Supplementary Note: Sequential mutations in a 78-residue minibinder against a bacterial nucleotidyltransferase domain-containing protein

The target was a nucleotidyltransferase domain-containing protein from Bacteria.

Target sequence: MAEELTPTPASARHLTEVRRIVLAGLRGYRARLYLFGSWAKGTASRNSDIDVAVWPEEPIPRHVLSAIREALDESRVLYPVDLVDLSEAPARLRERVMREGRPWND

Starting binder: SERERRAERLVKAFKRLHKVIHRRYKEAKARGPGSEEYRRESALDESFVRLFEAYLDTGDLDRAEREVRRFERLARER

In silico complex, binder last:
Amino acid sequence: MAEELTPTPASARHLTEVRRIVLAGLRGYRARLYLFGSWAKGTASRNSDIDVAVWPEEPIPRHVLSAIREALDESRVLYPVDLVDLSEAPARLRERVMREGRPWND
Amino acid sequence: SERERRAERLVKAFKRLHKVIHRRYKEAKARGPGSEEYRRESALDESFVRLFEAYLDTGDLDRAEREVRRFERLARER
């Protein structure tokens, strides 16, 4: 599904920067990355969190995810980012991400 | 440079304050979307995000620092 028009060009840059930070932090690990939620559906507003899901294909040490969250906090990304580890999530959430998520690591 | 350090401090202040404002918005939303409280907290959160967007577009540190201090005061007043 194509992303709906975002409210501003700055919004598009934030998605690009979030993706870059998360991919850099996952370097060396096999994992699938998805954008989901309102940003993936094109219904995001300035109040919306950026919802990002990681589906590890091998164990990822806790400190790797913590480092990614810290990097996002220190970045110029102004929207809150909710980074979810799908290996620890309920099946309903995994199914939702598979249905509506946009793959981010191609 | 000194300007880069100011900008880094500003961005950190923005994000710290946004966590407070955004949490209030989420709490108001959970208590009842459509309420007057929800409208006020939603507008405050949106206005704060617009302030940060304006800084990213203009690079005007002096204005952004003044506005962050203004929002800090608004967030603390009861």

All structures and binding outcomes below were inferred computationally; nothing was measured.

1. The K15M + D45H + L56E change was predicted to hurt binding badly, so the starting design remained the running best. In helix 1 of the binder, K15 had hydrogen-bonded through its side chain to the backbone of target L72, S75 and V77 and lain against D73; M15 touched only R76. In helix 2, H45 kept the hydrogen bond to target N47, and E56 gained a salt bridge with R13 and a hydrogen bond to H14. H22 lost its contacts with N47 and D49. The likeliest cause is that methionine cannot replace lysine's charge and hydrogen bonds.

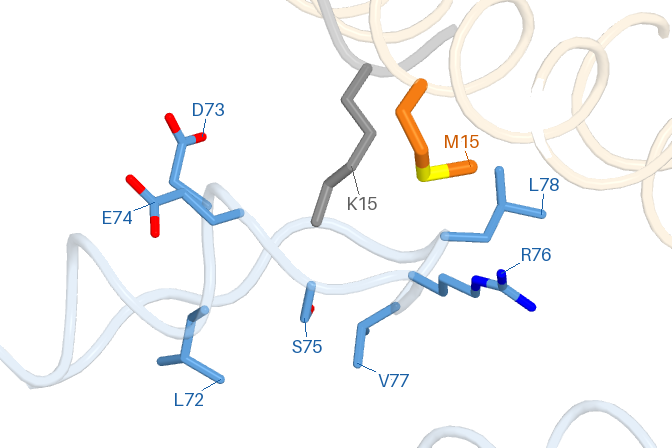
Close-up of K15M near target residues L72, D73, S75, R76 and V77, with the old side chain gray, the new one orange and the target blue. Here and below, any dashes link polar atoms that lie close in one sampled model; the text counts only contacts that most of the models share.

2. Binding-wise, the K15Q + E46S + E53S variant was predicted to be strongly impaired, and the running best stood. Besides the K15 contacts, the mutations altered two helix 2 glutamates that lay against target R46; E53 also formed a salt bridge with R46 and a hydrogen bond to Y79. The model gave no dependable placement for the variant, so its new contacts cannot be read. Glutamine is polar but uncharged, and losing the positive charge beside D73 may have contributed.

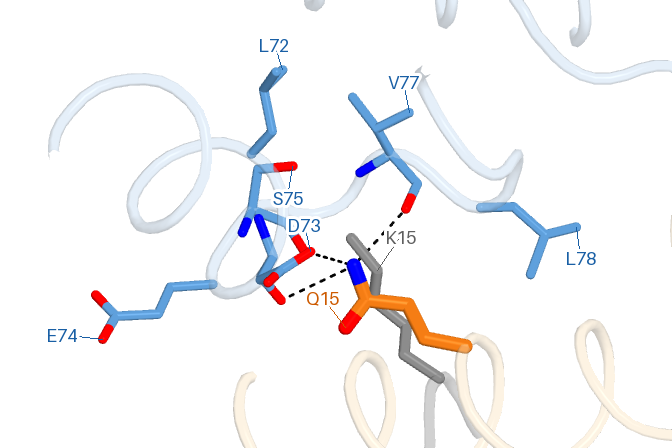
Close-up of K15Q with target residues L72, D73, S75 and V77.

3. Binding of the target by this binder after D45P + R50I + F52N was predicted to deteriorate sharply, and the mutations were dropped. All three sit in helix 2. P45 lost the hydrogen bond D45 had made to target N47, and N52 lost F52's contact with L78. I50 still lay against R46, without the like charge of R50. Nearby, S42 lost its side-chain hydrogen bond to N47, while E53 turned from R46 towards H14 and Y79. Proline is a poor helix residue, which may explain part of the loss.

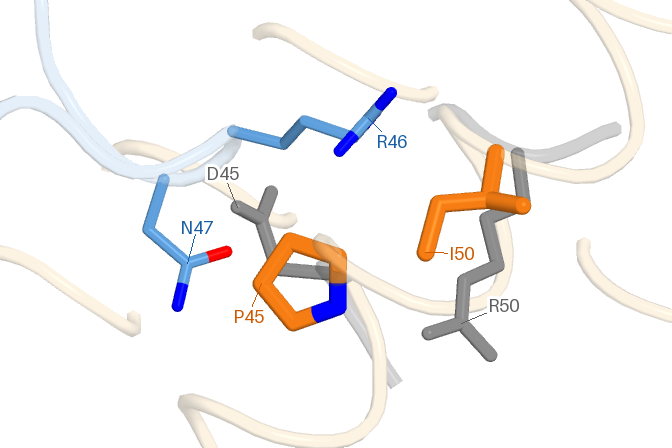
Close-up of R50I and D45P with target residues R46 and N47.

4. The K26E + E53R change was predicted to hurt binding badly, leaving the running best as it was. K26, in helix 1, had formed a salt bridge with target D49, and E53 had formed one with R46. Each mutation reversed the binder's charge, placing like charge opposite like. Repulsion is therefore a reasonable inference, although the variant's pose was too uncertain to show it, and the two mutations were not separated.

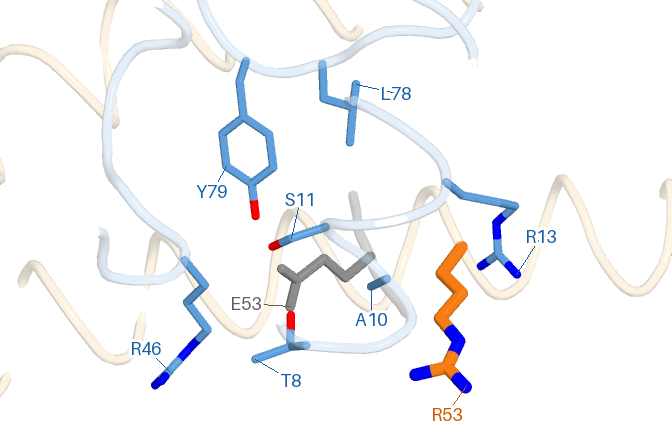
Close-up of E53R with target residues including A10, R13, R46 and Y79.

5. Binding-wise, the V11Y + H22W + E53W variant was predicted to be strongly impaired, and it was not kept. In helix 1, V11 had lain against target R76, while H22 had contacted N47 and P80 and hydrogen-bonded to D49. E53 had paired with R46 and Y79. Three large aromatics replaced these side chains, and no trustworthy arrangement emerged. Their bulk may have been hard to fit, but the contacts cannot show which one mattered.

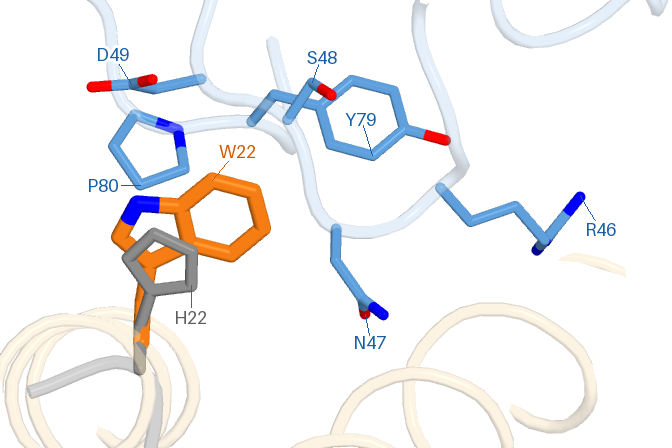
Close-up of H22W with target residues N47, D49, Y79 and P80.

6. Binding of the target by this binder after V11L + K15R + K26W was predicted to remain comparable, so the running best was unchanged. L11 kept the contact with target R76. R15 hydrogen-bonded to the backbone of D73, E74 and S75 and added a salt bridge with E74. W26 gave up K26's salt bridge and was barely within reach of D49. F52 gained contact with R76, whereas E53 no longer lay against R46. Arginine's positive charge probably let it stand in for lysine at 15.

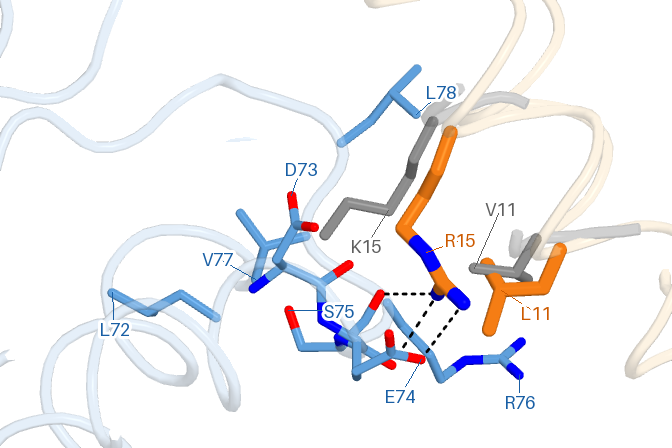
Close-up of K15R and V11L with target residues D73, E74, S75 and R76.

7. The K15E + D45A change was predicted to hurt binding badly, and neither mutation was carried forward. E15 replaced the lysine that held the target backbone at L72, S75 and V77, and A45 removed a side chain that had hydrogen-bonded to N47. The predicted pose was unreliable. A negative charge at 15 would sit close to target D73, so repulsion there is a plausible cause, though A45 may also have contributed.

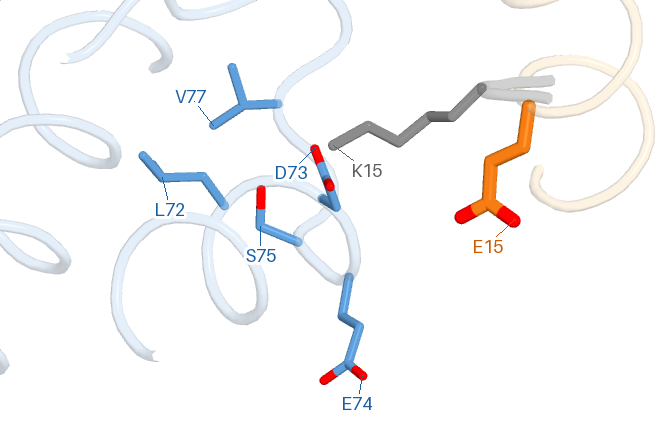
Close-up of K15E with target residues L72, D73, E74, S75 and V77.

8. Binding-wise, the V49Y + F52M variant was predicted to be strongly impaired, and the running best held. V49, in helix 2, had rested against target R46, L78 and Y79; F52, one turn along, had covered L78. With the variant's placement unclear, the replacement contacts are unknown. Tyrosine is much larger than valine and may not have fitted among three neighbors, but the loss of the ring at 52 cannot be excluded.

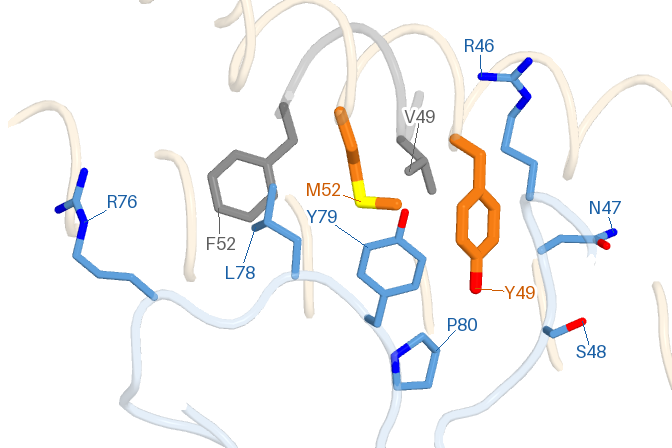
Close-up of V49Y and F52M with target residues R46, L78 and Y79.

9. Binding of the target by this binder after V11I + E53D was predicted to improve, and the variant became the running best. I11 kept V11's contact with target R76. D53 left R46 and Y79, lying instead against A10 and hydrogen-bonding to H14. The unchanged F52 gained contacts with H14 and R76. The wider contact of F52 may account for the gain, but the two mutations were made together and neither can be credited alone.

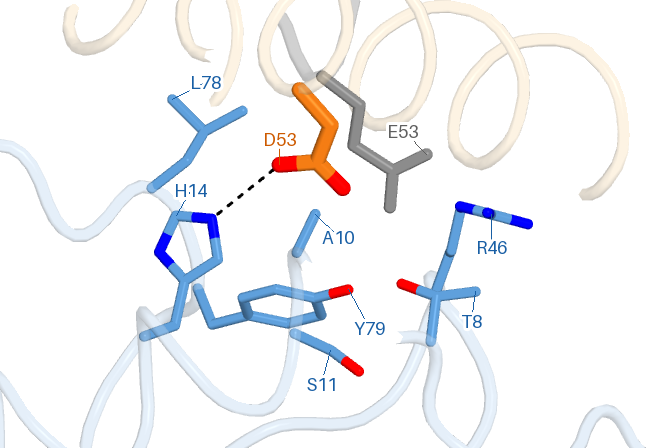
Close-up of E53D with target residues A10, H14, R46 and Y79.

10. The R50H + F52V change was predicted to hurt binding badly, so the running best did not move. F52 now covered target H14, R76 and L78, and R50 lay against R46 despite their like charge. No settled pose was obtained for H50 or V52. Valine is smaller than phenylalanine and has no ring, so it probably covered those three target residues less well.

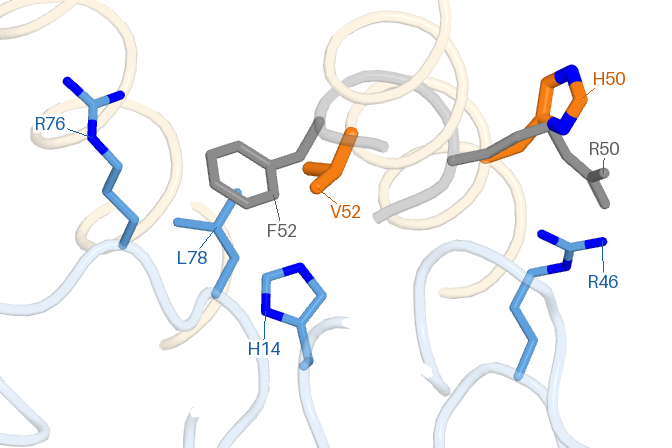
Close-up of F52V and R50H with target residues H14, R46, R76 and L78.

11. Binding-wise, the I11V + F14Y + F52H variant was predicted to be strongly impaired, and it was discarded. V11 restored the starting residue opposite target R76. F14, in helix 1, had been only marginally close to L78. F52 had covered H14, R76 and L78. The pose was again poorly defined. Histidine is aromatic but smaller and more polar than phenylalanine, which makes position 52 a reasonable suspect.

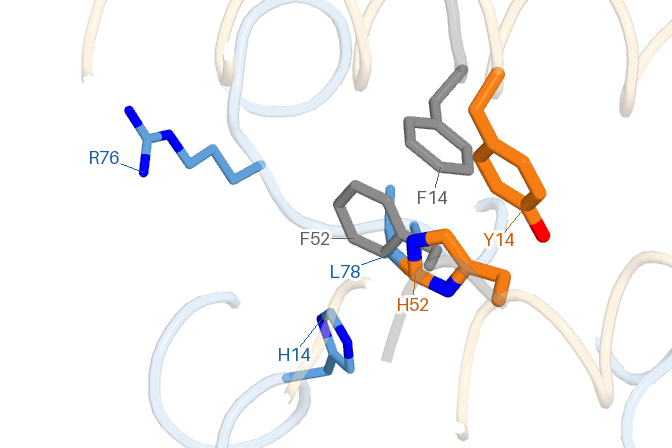
Close-up of F52H and F14Y with target residues H14, R76 and L78.

12. Binding of the target by this binder after K12R + H18Y + H22E was predicted to deteriorate sharply, and the running best was retained. Position 12 had no steady target contact before or after. H18 had hydrogen-bonded to the backbone of target L78; Y18 hydrogen-bonded to N47 instead and lay against L78 and Y79. E22 replaced H22's hydrogen bond to D49 with a like charge, a probable source of repulsion. S42 also shifted its hydrogen bonds from N47 to R46.

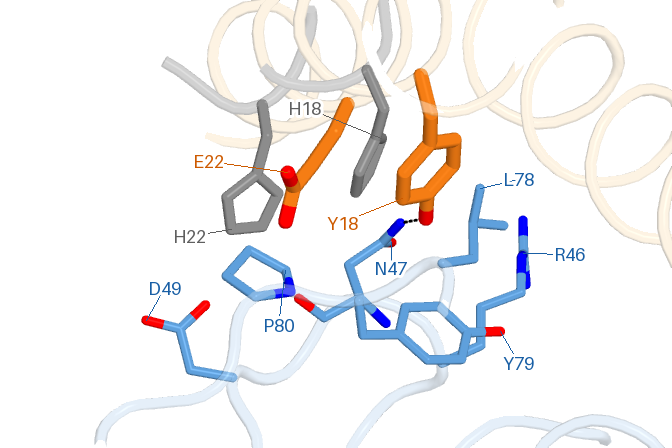
Close-up of H18Y and H22E with target residues N47, D49, L78, Y79 and P80.

13. The I11E + E46L + Y55F change was predicted to hurt binding badly, and none of it was kept. I11 had lain against target R76, E46 against R46, and Y55 had only grazed R76. The new placement could not be trusted. Exchanging a hydrophobic side chain for a charged one at 11 may have been costly, but the contacts neither confirm this nor separate the three mutations.

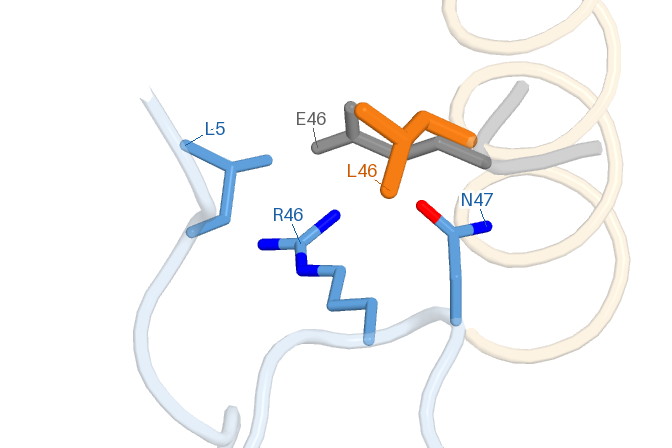
Close-up of E46L with target residues L5, R46 and N47.

14. Binding-wise, the D45E + R50L + F52Y variant was predicted to be improved, and it became the running best. E45 kept the hydrogen bond to target N47 and added packing against it. L50 still lay against R46, now without the like charge. Y52 retained F52's contacts with H14, R76 and L78 and added a hydrogen bond to the backbone of R76. Keeping the ring while adding a polar group may have helped, though the three contributions were not isolated.

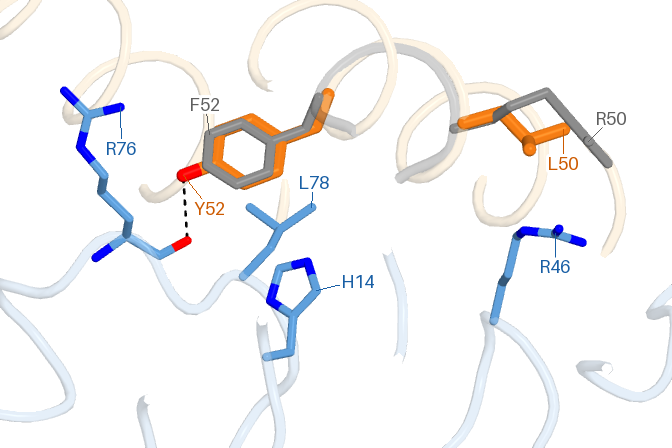
Close-up of F52Y and R50L with target residues H14, R46, R76 and L78.

15. Binding of the target by this binder after E37R + E46S was predicted to remain comparable, so the running best stayed in place. Position 37, in helix 2, had no steady target contact with either residue. E46 had formed a salt bridge with target R46; S46 kept contact and hydrogen-bonded to it. That polar contact may have offset the lost charge pair.

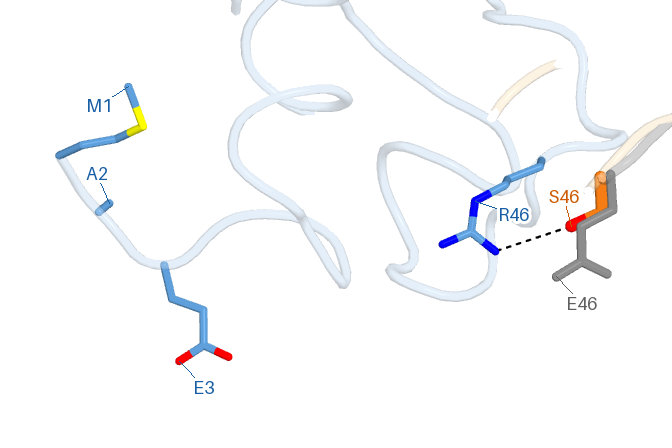
Close-up of E46S with target residues M1, A2, E3 and R46.

16. The Y25A + D57W change was predicted to hurt binding badly, and the running best was kept. In helix 1, A25 lost Y25's contact with target N47. In helix 2, W57 gave up D57's salt bridge with R13 but lay against R13, H14 and R76. K15 no longer lay against D73, and L56 lost R13. Removing the Y25 ring probably weakened the N47 side, but the share due to W57 is unknown.

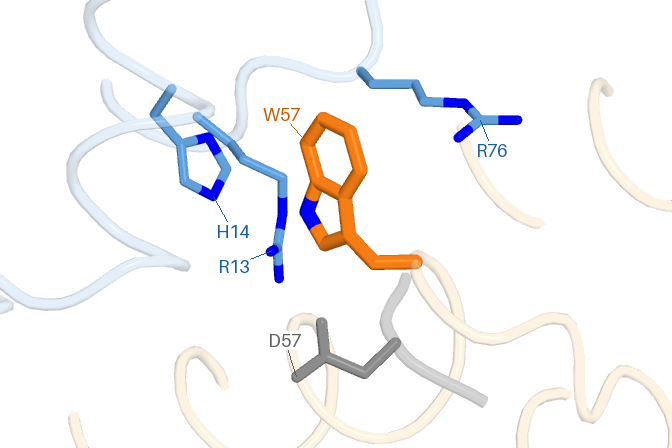
Close-up of D57W with target residues R13, H14 and R76, the old binder laid onto the new pose.

17. Binding-wise, the E4A + S42A + E46S variant was predicted to be unchanged, and the running best remained. Position 4 made no steady target contact. A42 lost the side-chain hydrogen bond to target N47 but kept the one from the binder's backbone, while S46 again hydrogen-bonded to R46. The surviving backbone bond may explain why alanine was tolerated.

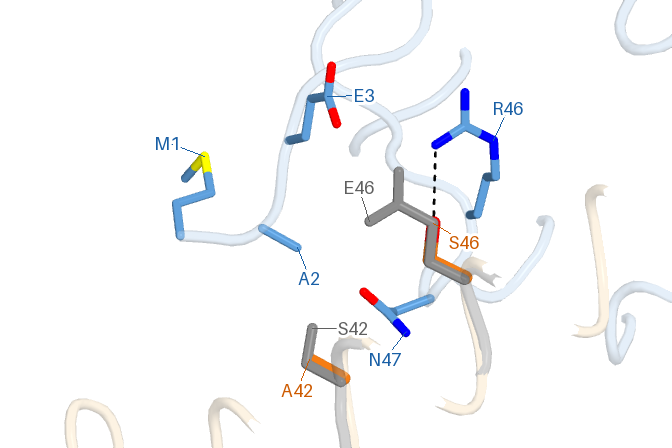
Close-up of E46S and S42A with target residues R46 and N47.

18. Binding of the target by this binder after K19R + S42Y was predicted to remain comparable, and neither mutation was adopted. K19, in helix 1, had formed a salt bridge with target D73; R19 made no steady contact. Y42 kept the backbone hydrogen bond to N47 and lay against that residue. This added packing may have compensated for the lost salt bridge.

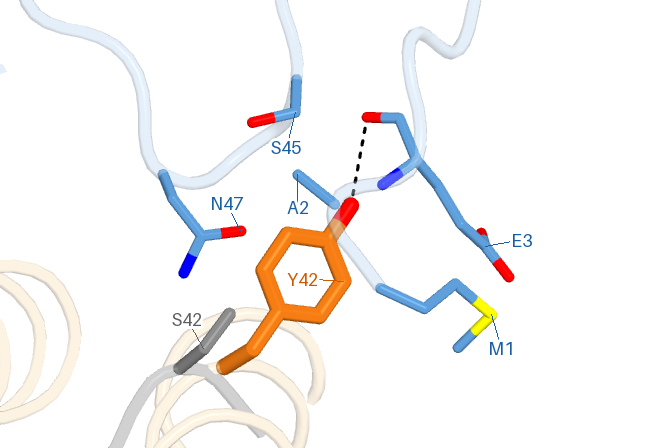
Close-up of S42Y with target residues M1, A2, E3, S45 and N47.

The overall best design was therefore the one from round 14, carrying V11I, D45E, R50L, F52Y and E53D. It was predicted to bind far better than the starting design.

Final binder: SERERRAERLIKAFKRLHKVIHRRYKEAKARGPGSEEYRRESALEESFVLLYDAYLDTGDLDRAEREVRRFERLARER

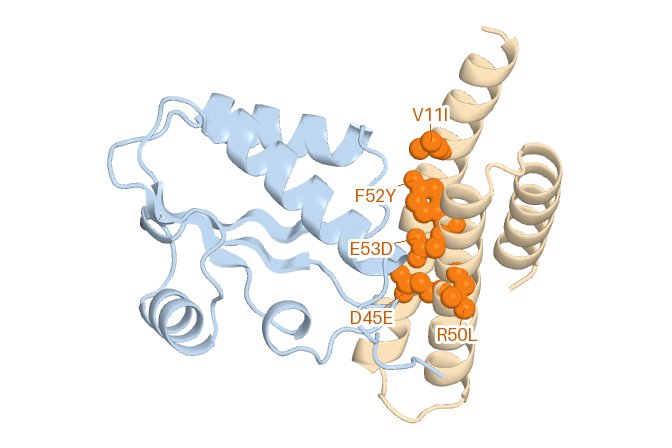
The whole final complex, with the target pale blue, the binder pale orange and the side chains that differ from the start shown as orange spheres.

What the predictions favor against this target is a two-helix surface with distinct needs along it. Position 15 favors a long, positively charged side chain facing D73 and the nearby loop backbone: lysine was best, arginine was tolerated, and every variant with methionine, glutamine or glutamate there failed. Position 52 favors a large aromatic, phenylalanine or tyrosine, over H14, R76 and L78. Position 53 favors a short acid near H14, and position 11 a medium-sized aliphatic against R76. At position 45, glutamate suits N47; at position 50, leucine avoids arginine's like charge near R46. Most of these preferences come from combined mutations and remain provisional. Positions 42 and 46 look more forgiving, since serine at 46 and alanine or tyrosine at 42 cost little. The predictions advise against negative charge near D49, from positions 22 or 26, and against proline within helix 2. Retaining V49, H18, Y25 and D57 is the cautious choice, because each was changed only in variants that failed, always alongside other mutations.